Side-chain swaps in a minibinder against a DUF7674 family protein

The target was a DUF7674 family protein from Burkholderiales, possibly a single domain of it, with this sequence: MPKRDRSQLLRELKAAFPEITSQLNAEQGLLHFEVDVFRRFAQRAIFDGERDTAVQCFSLAATYLTEGNSAVRDAIDVSFIEPMEFGSPPNERRWAWEALPEVLKNAYVAFHRKSAV

The starting design was a 73-residue minibinder: DEAKERLKHFVEGVRFMAPAKYDEDIDRLLSLLDGGRYEEFADLSYELHKTAESGQLKAVFLDVYEAEQRLFN

Modelled complex:
């Protein structure tokens, strides 16, 4: 089956989250910078308590970590999930950690050696 | 020119990803670009790739190194 590539990821991000289109376009050409735009958008949703948006971000990231080509999988791994923050006590966002698909939890734990919460 | 300004944009973007201790290195990279010192820019960006403390920083400093190589070689 064909692997999902950078162009497909960017099209889906712009379709799902049109408000980050100009930021994605400004980083065009460097995938890790483009994925960091996506990460910062998801990060804001986590800390602002925008649960539906955060879950939508997590679902898309999980799809590309699973079905992406090697470059896309690497970018989701190190530029989306590795730097993601779920907060510290007393402000931790347990709901966001609990909403993470298993593949993203596993990638996070592989880098951090522990759960975020 | 356009190539230099594009590369400066990416180098400035690393500030969104990097702890403040990298600010001097980022400033140095920008200074090297402004001075046309592209070989030194390549050496510093590759060194930062090798020594960066996170997978994200390793990836973005390598991207910066490779972007310079494509634009100026």

The site spanned helices and loops of the target, where Leu30, His32 and Phe33 offered packing surfaces among the acidic residues Glu27, Asp36 and Glu82. The binder faced it with helices 1 and 4. All structures and effects reported here came from a structure prediction model rather than from measurement, and real binding may differ. Each mutant was made from, and compared with, the best design so far, called the baseline.

The first mutant changed phenylalanine 16 to lysine and valine 60 to alanine. Phe16 in helix 1 had grazed target Asp36, Arg39 and Arg40, while Val60 in helix 4 rested on target Phe33. The pair was predicted to be severely damaging. No reliable binding pose emerged, possibly because alanine covered less of the aromatic ring, although the swaps were not separated.

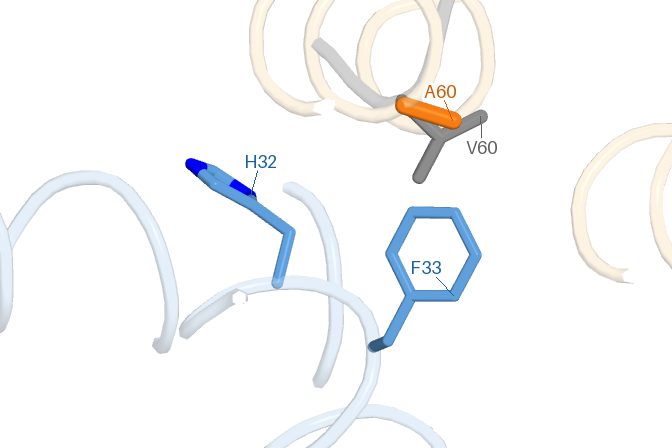
Valine 60 to alanine near target His32 and Phe33, with the old side chain gray, the new one orange and target residues blue. These views use one predicted model apiece and draw its polar contacts as dashes; some don't hold up in repeat predictions, and the text doesn't count them.

Next, arginine 6 to glutamine accompanied valine 60 to isoleucine. Arg6 in helix 1 had hydrogen-bonded to the backbone of target Gln28, and Val60 had met target Phe33. This mutant was expected to be a far weaker binder. Its placement was uncertain, and either the shorter glutamine or the bulkier isoleucine could have contributed.

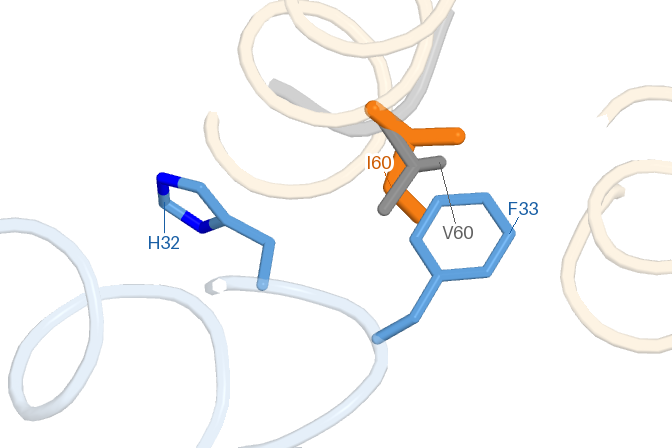
Valine 60 to isoleucine beside target His32 and Phe33.

Arginine 6 to serine, at the same Gln28 contact, was combined with serine 54 to isoleucine, at a loop position that brushed target Glu82. The prediction was strongly damaging. Ser6 hydrogen-bonded to target Gln28, which binder Phe10 now also touched, and Ile54 remained peripheral. However, binder Gln56 lost its backbone bond to target Glu82 and binder Asp63 left target Leu30, suggesting a less well seated helix 4.

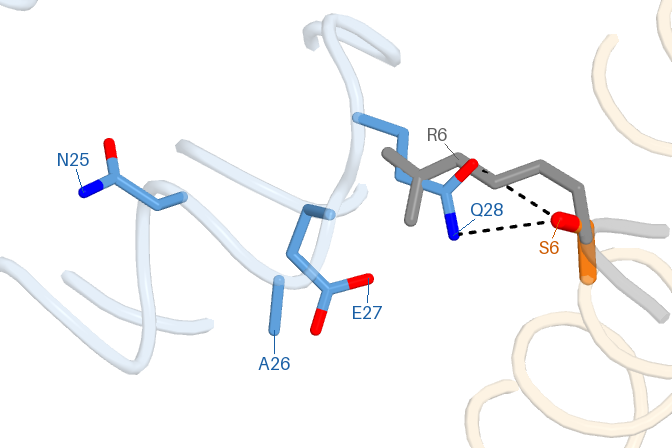
Arginine 6 to serine beside target Asn25 through Gln28.

In helix 4, glycine 55 to proline was paired with glutamine 56 to arginine. Both original residues had bonded to target Glu82 through their backbones, and Gln56 also hydrogen-bonded to target Asp36 and lay against Ser79 and Pro83. A much weaker binder was expected, and no dependable complex was found. Proline lacks a backbone amide hydrogen, which may have mattered, but arginine could also have fitted poorly.

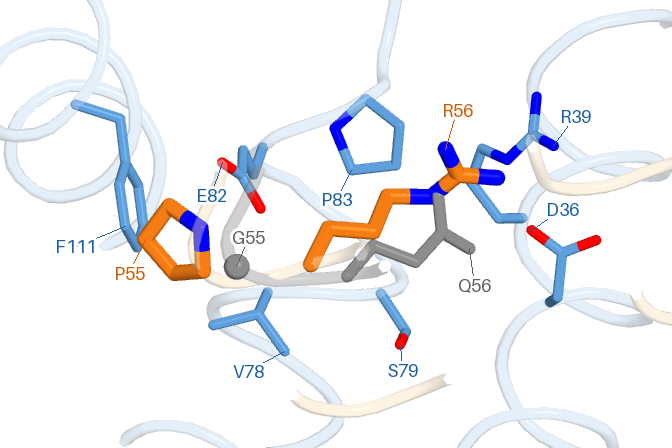
Glycine 55 to proline and glutamine 56 to arginine, overlaid on the baseline pose near target Asp36, Ser79, Glu82 and Pro83.

Valine 60 to glutamine and aspartate 63 to tyrosine replaced residues that touched target Phe33 and Leu30, respectively. Together they were predicted to be highly damaging. The binder could not be placed confidently, perhaps owing to a polar amide against Phe33 or a large ring beside Leu30.

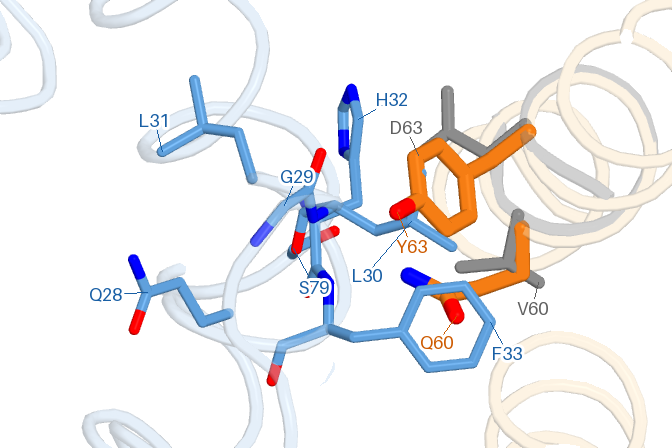
Valine 60 to glutamine and aspartate 63 to tyrosine, overlaid on the baseline pose near target Leu30 through Phe33.

Another mutant changed histidine 9 to leucine and glutamine 56 to asparagine. His9 in helix 1 had hydrogen-bonded to target Glu27 and the Ala26 backbone, while Gln56 reached target Asp36, Ser79, Glu82 and Pro83. Binding was expected to be far weaker, with no settled pose. Leucine's side chain cannot hydrogen-bond and asparagine has less reach, so either swap might have removed a polar anchor.

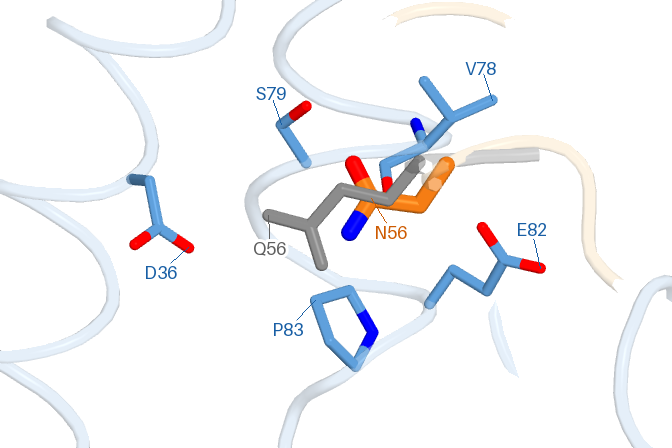
Glutamine 56 to asparagine, overlaid on the baseline pose near target Asp36, Ser79, Glu82 and Pro83.

Methionine 17 to glutamine altered a helix 1 residue lying against target Phe33 and Asp36. This swap alone was predicted to be severely damaging and left the pose unresolved. Because the two side chains are similar in length, the result pointed to a need for nonpolar character.

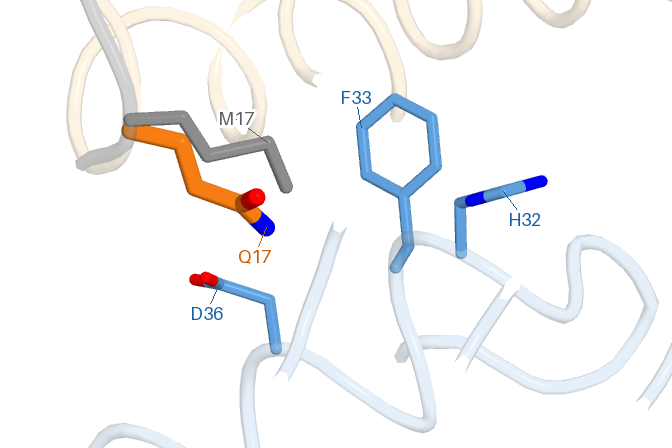
Methionine 17 to glutamine, overlaid on the baseline pose near target His32, Phe33 and Asp36.

Alanine 59 to tryptophan changed a helix 4 contact with target His32. The mutant was expected to be a much weaker binder. No trustworthy arrangement appeared, plausibly because an indole could not fit where a methyl group had sat.

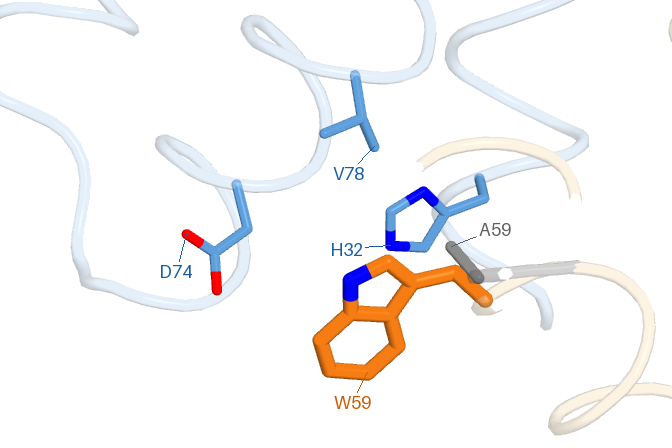
Alanine 59 to tryptophan near target His32, Asp74 and Val78.

Glutamine 56 to leucine and alanine 59 to leucine involved the binder's partners for target Asp36 and His32, respectively. The combination was predicted to be very damaging and gave no convincing pose. A lost hydrogen bond, crowding at His32, or both could have been responsible.

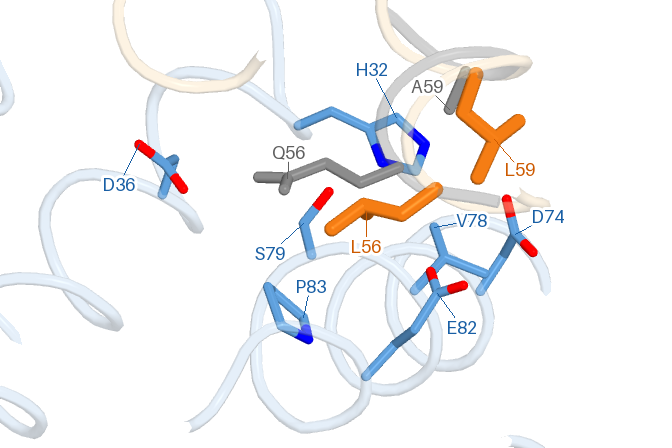
Glutamine 56 to leucine and alanine 59 to leucine, overlaid on the baseline pose near target His32, Asp36 and Glu82.

Aspartate 63 to glutamate lengthened a helix 4 side chain that leaned on target Leu30. The swap was predicted to be highly advantageous, and this mutant became the baseline. Glu63 kept that contact, added packing against target His32 and hydrogen-bonded to the backbone of target Leu31 and His32. Binder Val64 also met target Phe33. The extra methylene probably brought the carboxylate within reach of backbone amides at the start of a target helix, a favorable setting for negative charge.

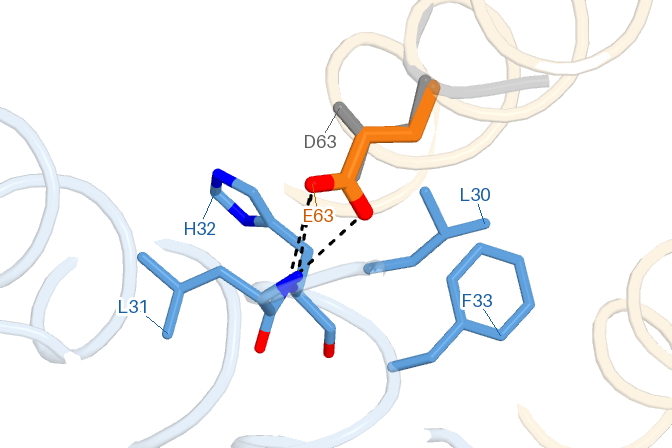
Aspartate 63 to glutamate beside target Leu30, Leu31, His32 and Phe33.

On this baseline, histidine 9 to tryptophan replaced the residue bonded to target Ala26 and Glu27. The mutant was expected to be a far weaker binder. Trp9 rested on Ala26 but made neither hydrogen bond, suggesting that bulk could not substitute for polar contacts.

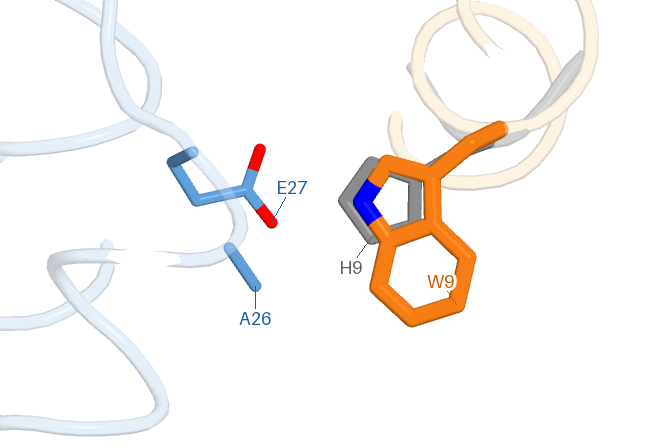
Histidine 9 to tryptophan beside target Ala26 and Glu27.

Alanine 59 to asparagine came with glutamate 63 to alanine. Both old residues had touched target His32, and Glu63 supplied the bonds to the target backbone. Severe damage was predicted, and the binder had no reliable placement. Removing the carboxylate was a likely cause, though the larger Asn59 may have contributed.

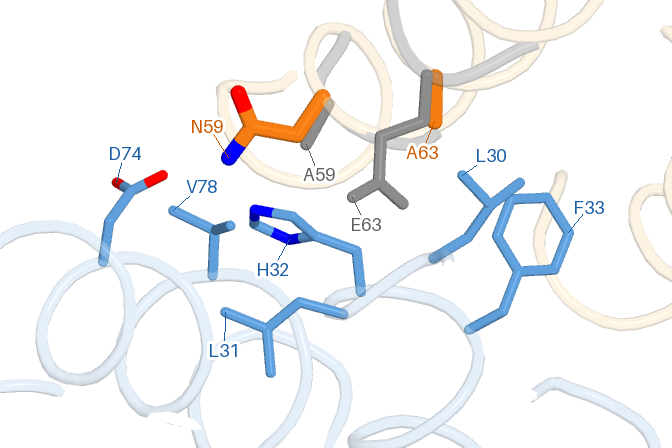
Alanine 59 to asparagine and glutamate 63 to alanine, overlaid on the baseline pose near target Leu30 through Phe33.

Arginine 6 to glutamine was then paired with phenylalanine 16 to glutamate. In this baseline, Arg6 bonded to the backbone of target Ala26 and Gln28, and Phe16 skimmed target Arg39. The pair was predicted to be advantageous, and both swaps joined Glu63 in the baseline. Gln6 only grazed Gln28, and Glu16 had no persistent contact. Binder Glu63 gained packing with target Phe33, while binder His9 lost its packing with target Glu27. These contacts did not clearly explain the gain, and neither swap could be credited alone.

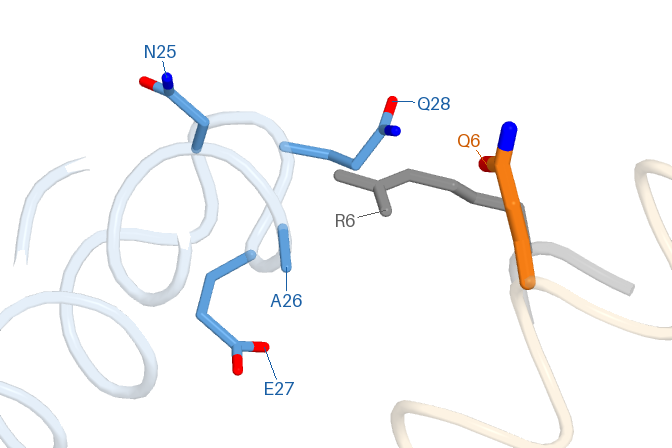
Arginine 6 to glutamine beside target Asn25 through Gln28.

Histidine 9 to tryptophan recurred on the updated baseline, where His9 hydrogen-bonded only to target Glu27. A weaker binder was expected. Trp9 made only glancing contact with target Ala26 and Glu27, and a new bond from binder Gln6 to target Gln28 apparently did not make up for the lost one.

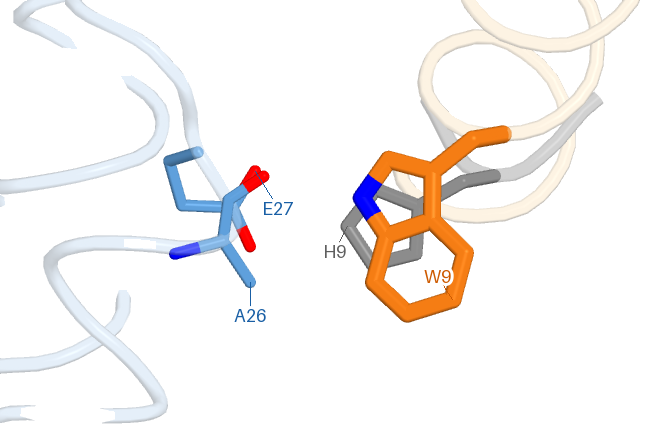
Histidine 9 to tryptophan near target Ala26 and Glu27.

Phenylalanine 10 to leucine changed a helix 1 residue nestled against target Glu27, Leu30 and Phe33. It was predicted to be tolerated, with no clear difference, and was not carried forward. Leu10 retained the Leu30 and Phe33 contacts, implying that hydrophobic coverage mattered more than aromaticity.

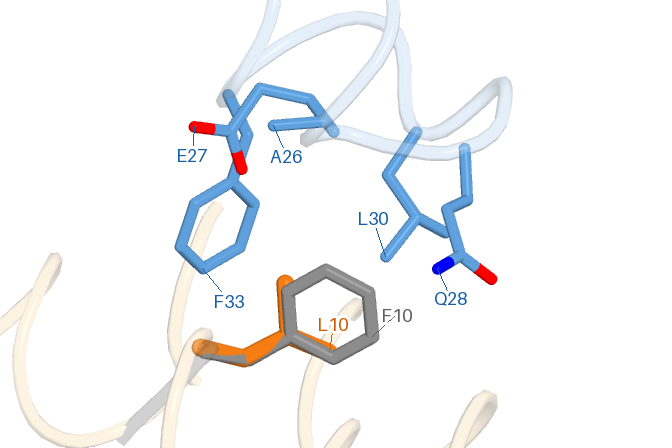
Phenylalanine 10 to leucine near target Glu27, Leu30 and Phe33.

Tyrosine 46 to phenylalanine affected a helix 3 position without a lasting target contact. Expected binding was essentially unchanged, and the baseline was kept. Phe46 likewise stayed off the interface, which probably explained the neutral result.

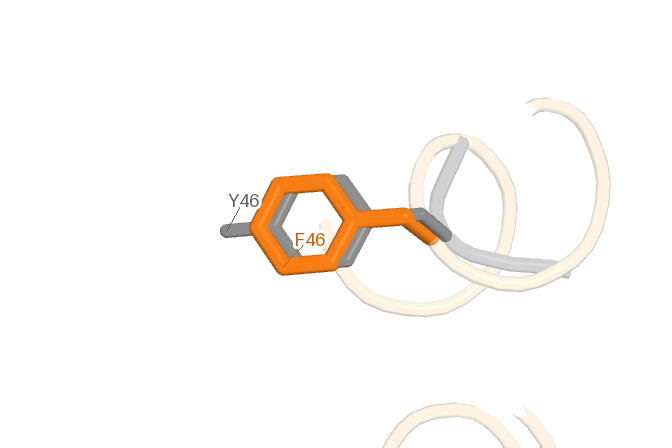
Tyrosine 46 to phenylalanine, with no target residue close enough to be drawn.

Glycine 55 to methionine added a side chain where the binder backbone bonded to target Glu82. The swap was predicted to be strongly damaging. Met55 preserved that bond and even packed against target Val78 and Phe111, so the contacts did not account for the loss.

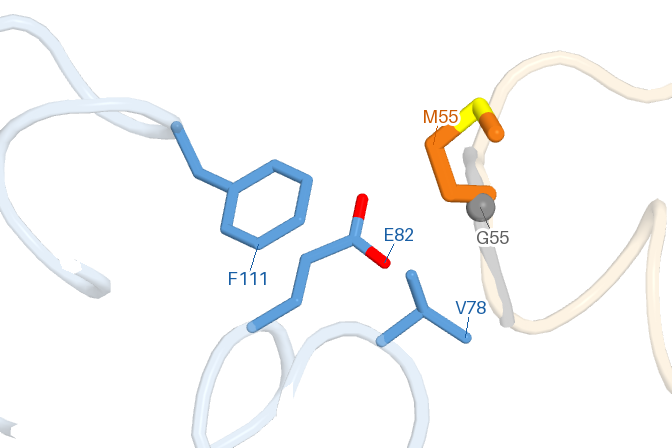
Glycine 55 to methionine near target Val78, Glu82 and Phe111.

The best design carried arginine 6 to glutamine, phenylalanine 16 to glutamate and aspartate 63 to glutamate. Its interface was modelled confidently, and it was expected to be a far stronger binder than the starting design. Its sequence was: DEAKEQLKHFVEGVREMAPAKYDEDIDRLLSLLDGGRYEEFADLSYELHKTAESGQLKAVFLEVYEAEQRLFN

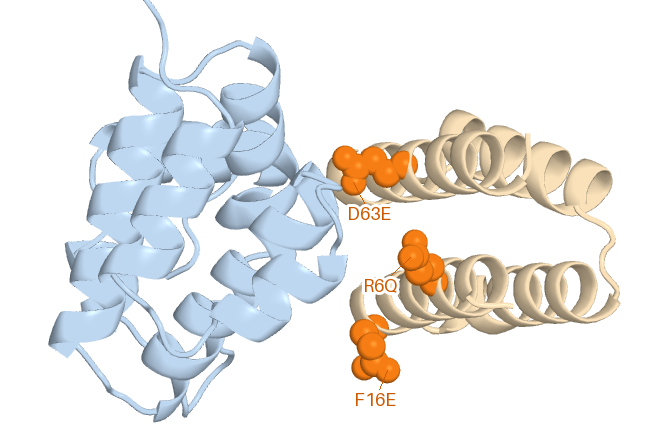
The final complex, with the target pale blue, the binder pale orange and side chains that differ from the start shown as orange spheres.

Overall, the predictions favored a binder that covered target Leu30 and Phe33 with nonpolar side chains: phenylalanine or leucine at position 10, Met17, and valines at 14, 60 and 64, although no valine was tested alone. Around this patch they favored polar groups of the right reach, most clearly Glu63 at the backbone of target Leu31 and His32, along with His9 at target Glu27. Binder Gln56 linked target Asp36 and Glu82, but was changed only in double swaps, and Gln6 and Glu16 were supported only as a pair. The predictions argued against a polar replacement for binder Met17, tryptophan at position 9, and bulky side chains in place of binder Gly55 or Ala59.